The target was the halobacterial output domain-containing protein from Haladaptatus, possibly a single domain of it.

Target sequence: METYADPSRHPSTSVKQAVAALEECDPEQLGTLSAAVDIDELARVFDSPSDRESISFQYCGYSITVASTHLMCIES

Starting nanobody, numbered sequentially along the chain: QVQLVESGGALVQPGGSLRLSCAASGFSISHYPMRWYRQAPGKEREWVAGMSPYTGRTSYEDSVKGRFTISRDDARNTVYLQMNSLKPEDTAVYYCNVPYLRQYWGQGTQVTVSS

A model of the two together, with the target as the first chain:
Amino acid sequence: METYADPSRHPSTSVKQAVAALEECDPEQLGTLSAAVDIDELARVFDSPSDRESISFQYCGYSITVASTHLMCIES
Amino acid sequence: QVQLVESGGALVQPGGSLRLSCAASGFSISHYPMRWYRQAPGKEREWVAGMSPYTGRTSYEDSVKGRFTISRDDARNTVYLQMNSLKPEDTAVYYCNVPYLRQYWGQGTQVTVSS
Repeated sequence: METYADPSRHPSTSVKQAVAALEECDPEQLGTLSAAVDIDELARVFDSPSDRESISFQYCGYSITVASTHLMCIES
Repeated sequence: QVQLVESGGALVQPGGSLRLSCAASGFSISHYPMRWYRQAPGKEREWVAGMSPYTGRTSYEDSVKGRFTISRDDARNTVYLQMNSLKPEDTAVYYCNVPYLRQYWGQGTQVTVSS
């Protein structure tokens, strides 16, 4: 799945909402995202002045990449 | 309504200087990464410079480092690109962009560096 994260929200919210939609559950039912990725690093990449940075991690059985273009790639 | 308007492009001689402006409305420029791009005829649009939200950390494409400076004026909600030591290869249409407008580009502002 490829989608763009809402730039007005913290990227952790966008990741949890996207995974919750795939799992057909409430985001509150998902595991803690901070256990899967450094939340500060995720935000730093999302706000990078360069459009060439990304961060990749595993969360809820998905391989997730978040780019500084705000593109999210989510694969199982 | 989010909008970005570029201005300040001109015809200049090699070695000259120009300052481009990017006036923003509908959001605070200090809250989002602000980026400059350029597109020369027959080429893809390329990232040139950017500024992070709040702290304003900057980054530049290698070919413009030391010659171009991105800055912002939060009170005027405007981002600037100061271009010094201009070269013919800097000839392009210059665009500013923010993630909100990722696939929508304004008219840009034409910079032409020619003798």

All the structures and binding effects that follow were predicted by computation, and none was measured.

We began with P33L+G50P+S59G. In the binder, Pro33 of CDR1 lay against target Asp47, while in CDR2 Gly50 grazed target Pro49 and Ser59 rested on it. The substitutions made predicted binding weaker, and no reliable pose emerged. Proline may have distorted the strand at position 50, but the blame could not be assigned.

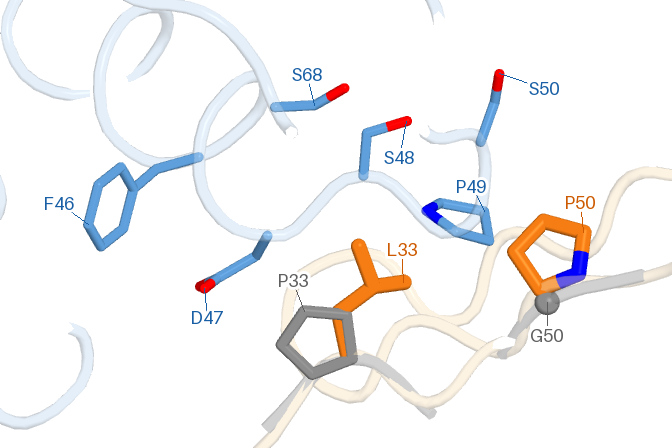
P33L+G50P is overlaid on the earlier pose near target Asp47 and Pro49, with old side chains gray, new ones orange and target residues blue. Only one of the repeated predictions is pictured each time, with dashes for its possible hydrogen bonds; only those that persist from model to model count as bonds in the text.

P99T+Q103P changed CDR3, where Pro99 sat against target His70 and Gln103 had no lasting contact. This variant was predicted to bind less avidly than the template, our best design so far. Its placement was uncertain, perhaps because threonine lacked the ring that had braced the loop against the histidine.

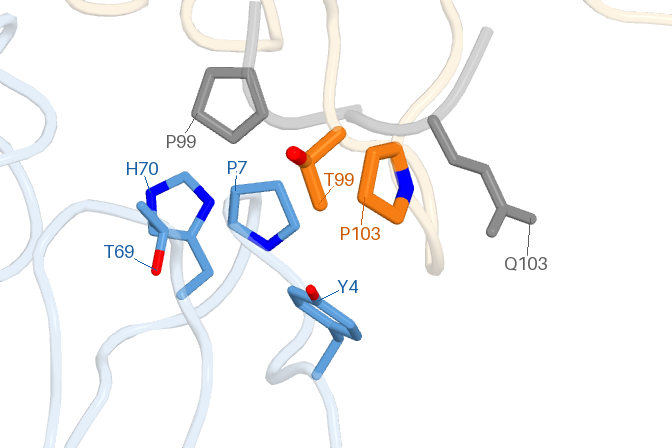
P99T+Q103P is shown with target Tyr4, Thr69 and His70.

P33I+L101G replaced the proline on target Asp47 and a CDR3 leucine with no steady contact. The computed binding outlook was positive, and this became the template. Ile33 kept the Asp47 contact, and Gly101 brushed target Tyr4, Ala5 and Pro7. Binder Arg35 and Gln103 gained hydrogen bonds to the backbone of target Ser50 and Thr69, respectively, while binder Tyr100 and Arg102 lost their packing on target Pro7 and Tyr4. Glycine may have let CDR3 resettle, though isoleucine could equally have helped.

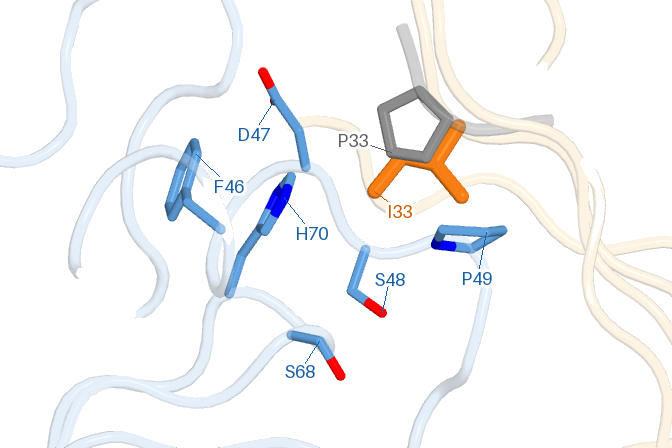
P33I is shown with target Phe46, Asp47 and Pro49.

We evaluated S52N+P99T, altering a CDR2 serine that skimmed target Asp47 and Pro49, and the proline on target His70. This binder was predicted to bind far more weakly than the template and had no dependable pose. Suspicion fell on P99T, now shared by two setbacks.

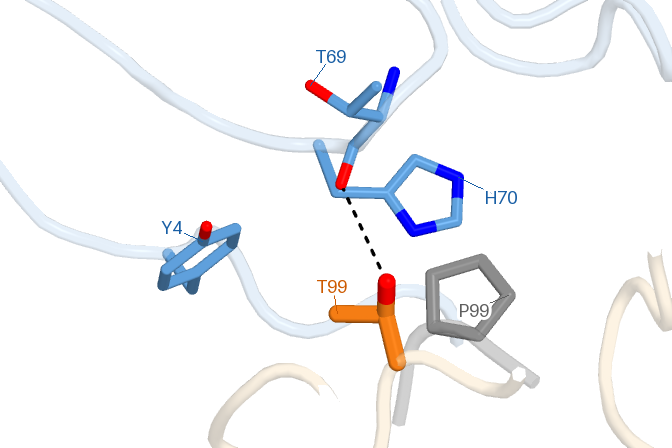
P99T is shown with target Tyr4, Thr69 and His70.

In S28P+Y54K+Q103P, neither Ser28 in CDR1 nor Tyr54 in CDR2 had a steady contact, whereas Gln103 lay on target Tyr4 and bonded to the backbone of target Thr69. The modelled grip tightened, and all three were carried forward. Pro103 stayed on Tyr4 without the hydrogen bond, and Pro28 and Lys54 made no lasting contact. The contacts did not explain the gain, although prolines can stiffen loops and lysine might suit this acidic target.

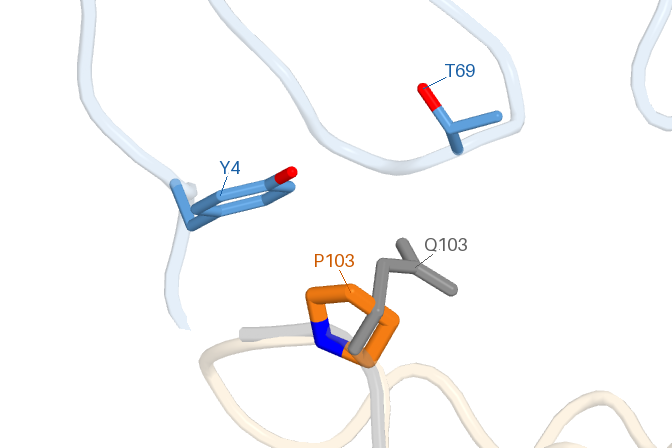
Q103P is shown with target Tyr4 and Thr69.

Y100S+G101S altered two CDR3 residues that only grazed the target, Tyr100 at Pro7 and Gly101 at Tyr4, Ala5 and Pro7. The pair made predicted binding much weaker, leaving the pose unresolved. The loop may have needed glycine's flexibility at 101, or more bulk than serine at 100.

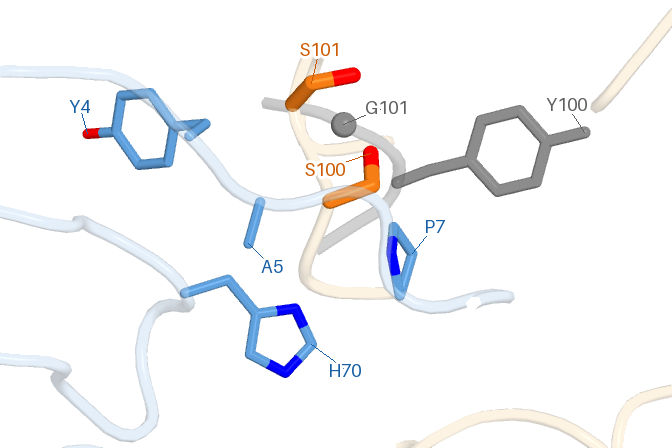
Y100S+G101S is shown with target Tyr4, Ala5 and Pro7.

S52N+Y100L revisited binder Ser52, lightly touching target Asp47 and Pro49, and binder Tyr100, at the edge of target Pro7. The variant was expected to bind more avidly, and it became the template. Asn52 formed a hydrogen bond to the backbone of Asp47, while Leu100 merely brushed Pro7. Binder Pro53 lost its packing on Asp47, but in this model binder Lys54 formed a salt bridge with that aspartate. The longer reach of asparagine's amide plausibly helped, which also pointed to P99T as the earlier culprit.

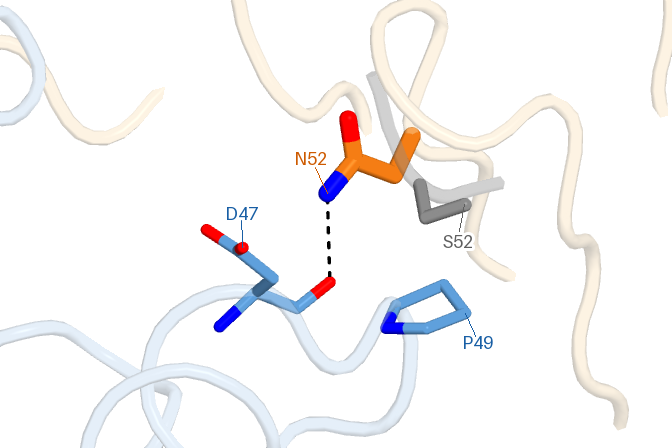
S52N is shown with target Asp47 and Pro49.

G50I+K54R+S59V stayed within CDR2, where Gly50 skimmed target Pro49, Lys54 paired with target Asp47, and Ser59 lay on target Pro49 and Ser50. The predicted binding outlook was very negative, with no trustworthy pose. Arginine preserved the charge, so crowding of Pro49 by the two branched side chains seemed the likelier cause.

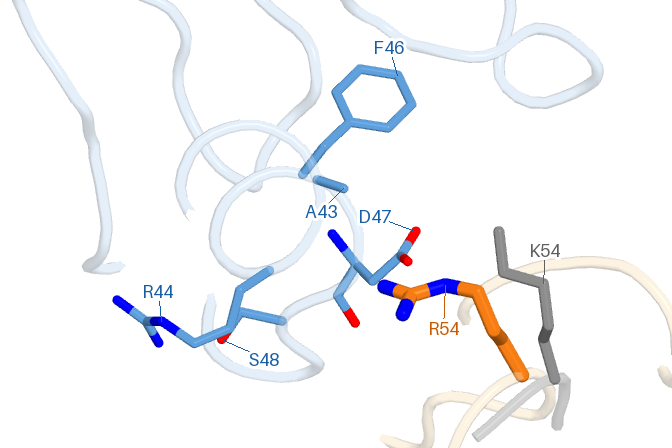
K54R is overlaid on the earlier pose near target Arg44 and Asp47.

We evaluated I33S+G50A, changing the isoleucine on target Asp47 and the glycine beside target Pro49. This binder was expected to bind far more weakly than the template, and it could not be placed reliably. Serine offered less packing surface, and even alanine's methyl group may have been too much at 50.

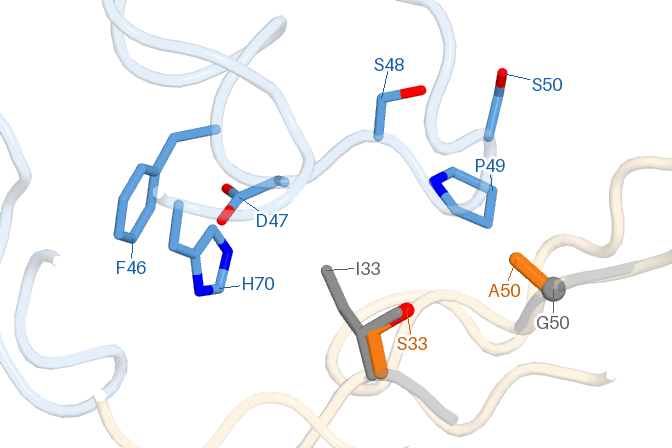
I33S+G50A is overlaid on the earlier pose near target Asp47 and Pro49.

K54N+P103F replaced the lysine paired with target Asp47 and the proline resting on target Tyr4. The predicted grip loosened sharply, and no clear pose remained. Neutral asparagine could not form a salt bridge, and phenylalanine gave up proline's backbone restraint, so either might have been responsible.

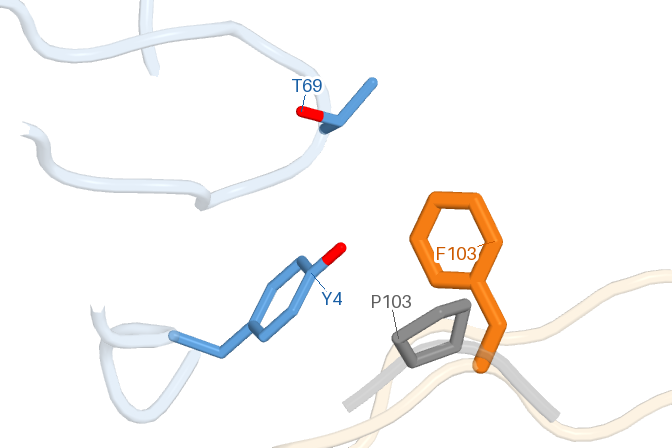
P103F is shown with target Tyr4 and Thr69.

R35Y+G50W changed the glycine beside target Pro49 along with Arg35 of CDR1, which lay on target Asp51 and hydrogen-bonded to the backbone of target Ser48, Pro49, Ser50 and Ser68. These substitutions made computed binding much weaker, without a credible pose. Tyrosine could hardly reproduce arginine's fan of hydrogen-bond donors, and tryptophan probably crowded the same target loop.

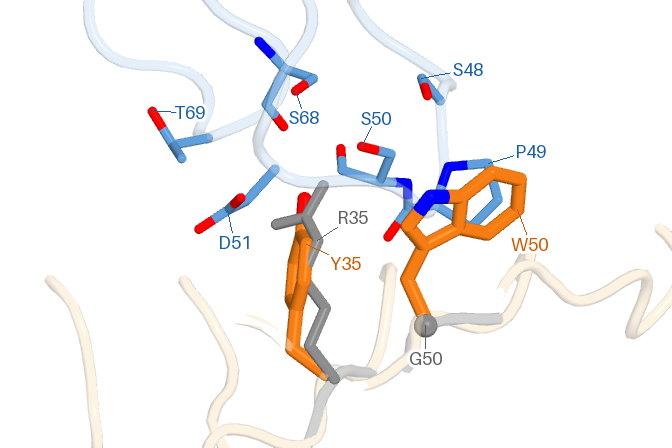
R35Y+G50W is overlaid on the earlier pose near target Ser48 to Asp51 and Ser68.

In R57K+S59L+L100F, Arg57 of CDR2 had sat near the like-charged target Arg44, Ser59 on target Pro49 and Ser50, and Leu100 just within reach of target Pro7. The variant was predicted to bind far less avidly than the template. Lys57 grazed Pro49, Leu59 met Pro49 but not Ser50, and Phe100 still only brushed Pro7. Binder Trp47 and Arg102 gained packing on target Pro49 and Tyr4, respectively. Leucine may have fitted the loop poorly, but these contacts did not account for so large a drop.

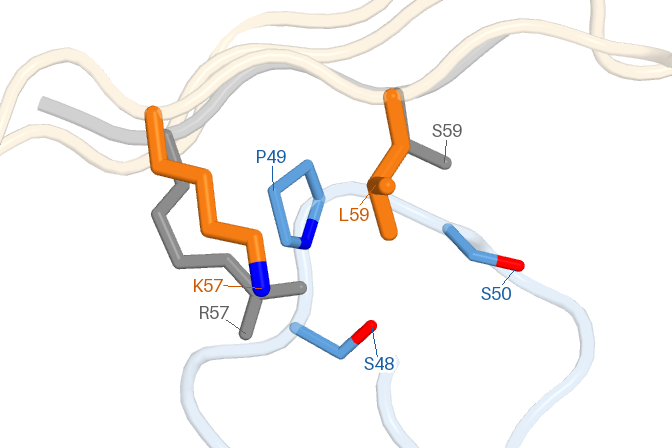
R57K+S59L is shown with target Ser48, Pro49 and Ser50.

T58S+P99Y+P103F changed a CDR2 threonine grazing target Pro49 and the CDR3 prolines on target His70 and Tyr4. The modelled binding outlook was strongly negative, and the pose was uncertain. Exchanging two rigid rings for bulky aromatics may have undone the shape of CDR3.

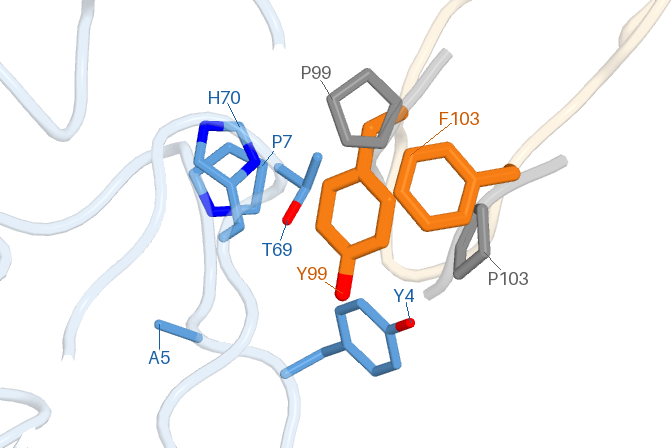
P99Y+P103F is shown with target Tyr4, Thr69 and His70.

We evaluated N52S+L100V, replacing the asparagine bonded to the backbone of target Asp47 and the leucine near target Pro7. This binder was predicted to bind much more weakly than the template. Ser52 only skimmed Asp47 and Pro49, while Val100 brushed Pro7 as leucine had. The lost hydrogen bond was the visible difference, supporting a role for Asn52 without excluding a cost from valine.

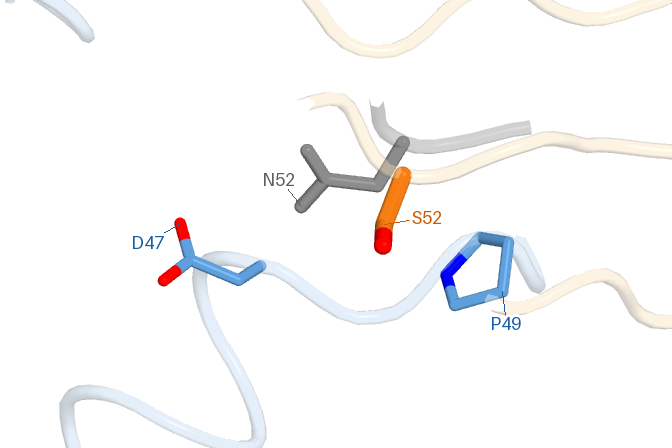
N52S is shown with target Asp47 and Pro49.

P28T+P99V removed one binder proline with no steady contact and another that rested on target His70. The modelled grip loosened. Thr28 made no lasting contact either, and Val99 lay on target Tyr4 instead of His70. Binder Arg57 gained packing on target Pro49, but binder Arg35 lost its packing on target Asp51, suggesting that a change in CDR3 had shifted the wider interface.

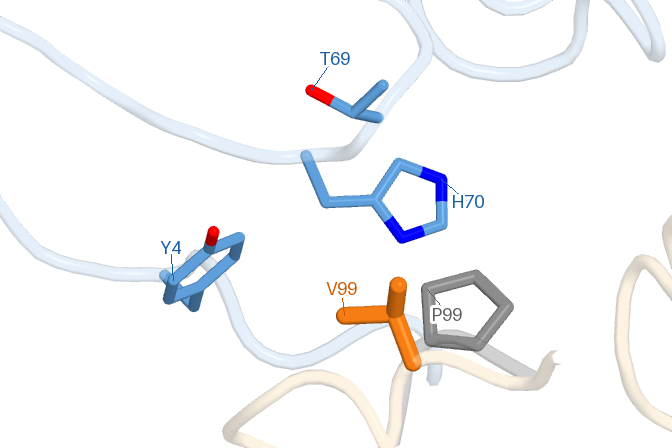
P99V is shown with target Tyr4, Thr69 and His70.

T55I+P99H paired a CDR2 threonine that lacked steady contacts with the same proline on target His70. The substitutions made predicted binding far weaker. Ile55 grazed target Asp47, and His99 lay against target Tyr4 and Thr69, bonding to the latter's backbone. That new bond apparently could not offset losing the His70 contact and, again, the packing of binder Arg35 on target Asp51.

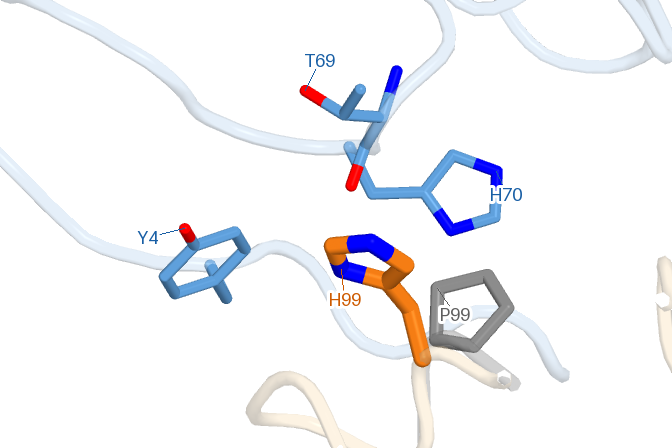
P99H is shown with target Tyr4, Thr69 and His70.

R57I+P99Y+L100W replaced the arginine near target Arg44, the proline on target His70 and the leucine skimming target Pro7. The variant was expected to bind much less avidly than the template. Ile57 and binder Ile33 now packed on target Pro49, Tyr99 lay on target Tyr4 and Thr69, and Trp100 had no steady contact. Binder Arg35 again lost its packing on target Asp51. Any relief of charge repulsion was probably outweighed by the changes in CDR3.

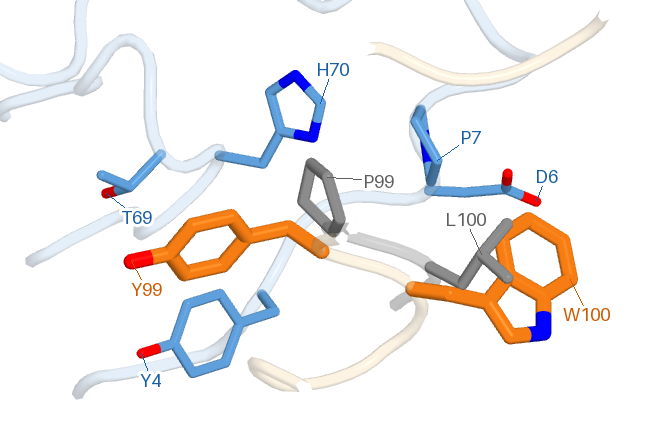
P99Y+L100W is shown with target Tyr4, Pro7, Thr69 and His70.

The best design overall was therefore the S52N+Y100L variant, carrying S28P+P33I+S52N+Y54K+Y100L+L101G+Q103P relative to the start. It was predicted to bind far better than the starting nanobody, with a confidently modelled interface.

Final sequence: QVQLVESGGALVQPGGSLRLSCAASGFPISHYIMRWYRQAPGKEREWVAGMNPKTGRTSYEDSVKGRFTISRDDARNTVYLQMNSLKPEDTAVYYCNVPLGRPYWGQGTQVTVSS

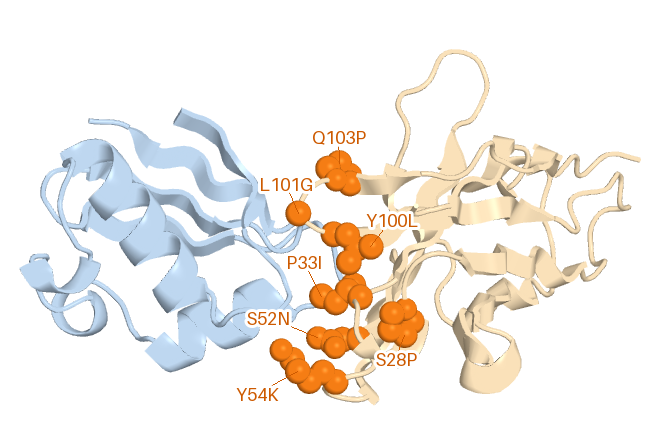
The final complex is shown with the target pale blue, the binder pale orange and the side chains that differ from the start as orange spheres.

So what did this target want? The predictions favored polar recognition of its loop from Ser48 to Arg52. Binder Arg35 bonded to the backbone there and at target Ser68, framework Tyr37 bonded to target Asp51, and framework Trp47 both bonded to and packed on the loop, although neither framework residue was varied. At target Asp47, they favored a binder with isoleucine at 33 for packing, asparagine at 52 for the backbone and lysine at 54 for the charge. Beside target Pro49, they favored staying small, with binder Gly50 and Ser59. In CDR3 they favored Pro99 against target His70, Pro103 against target Tyr4, and Leu100 and Gly101 near target Pro7, which binder Tyr32 also contacted.

Since substitutions always came in groups, these preferences remained inferences. The most consistent warnings were against adding a side chain at binder position 50 and against replacing binder Pro99. Every variant that did either was predicted to bind worse, even when it made new contacts.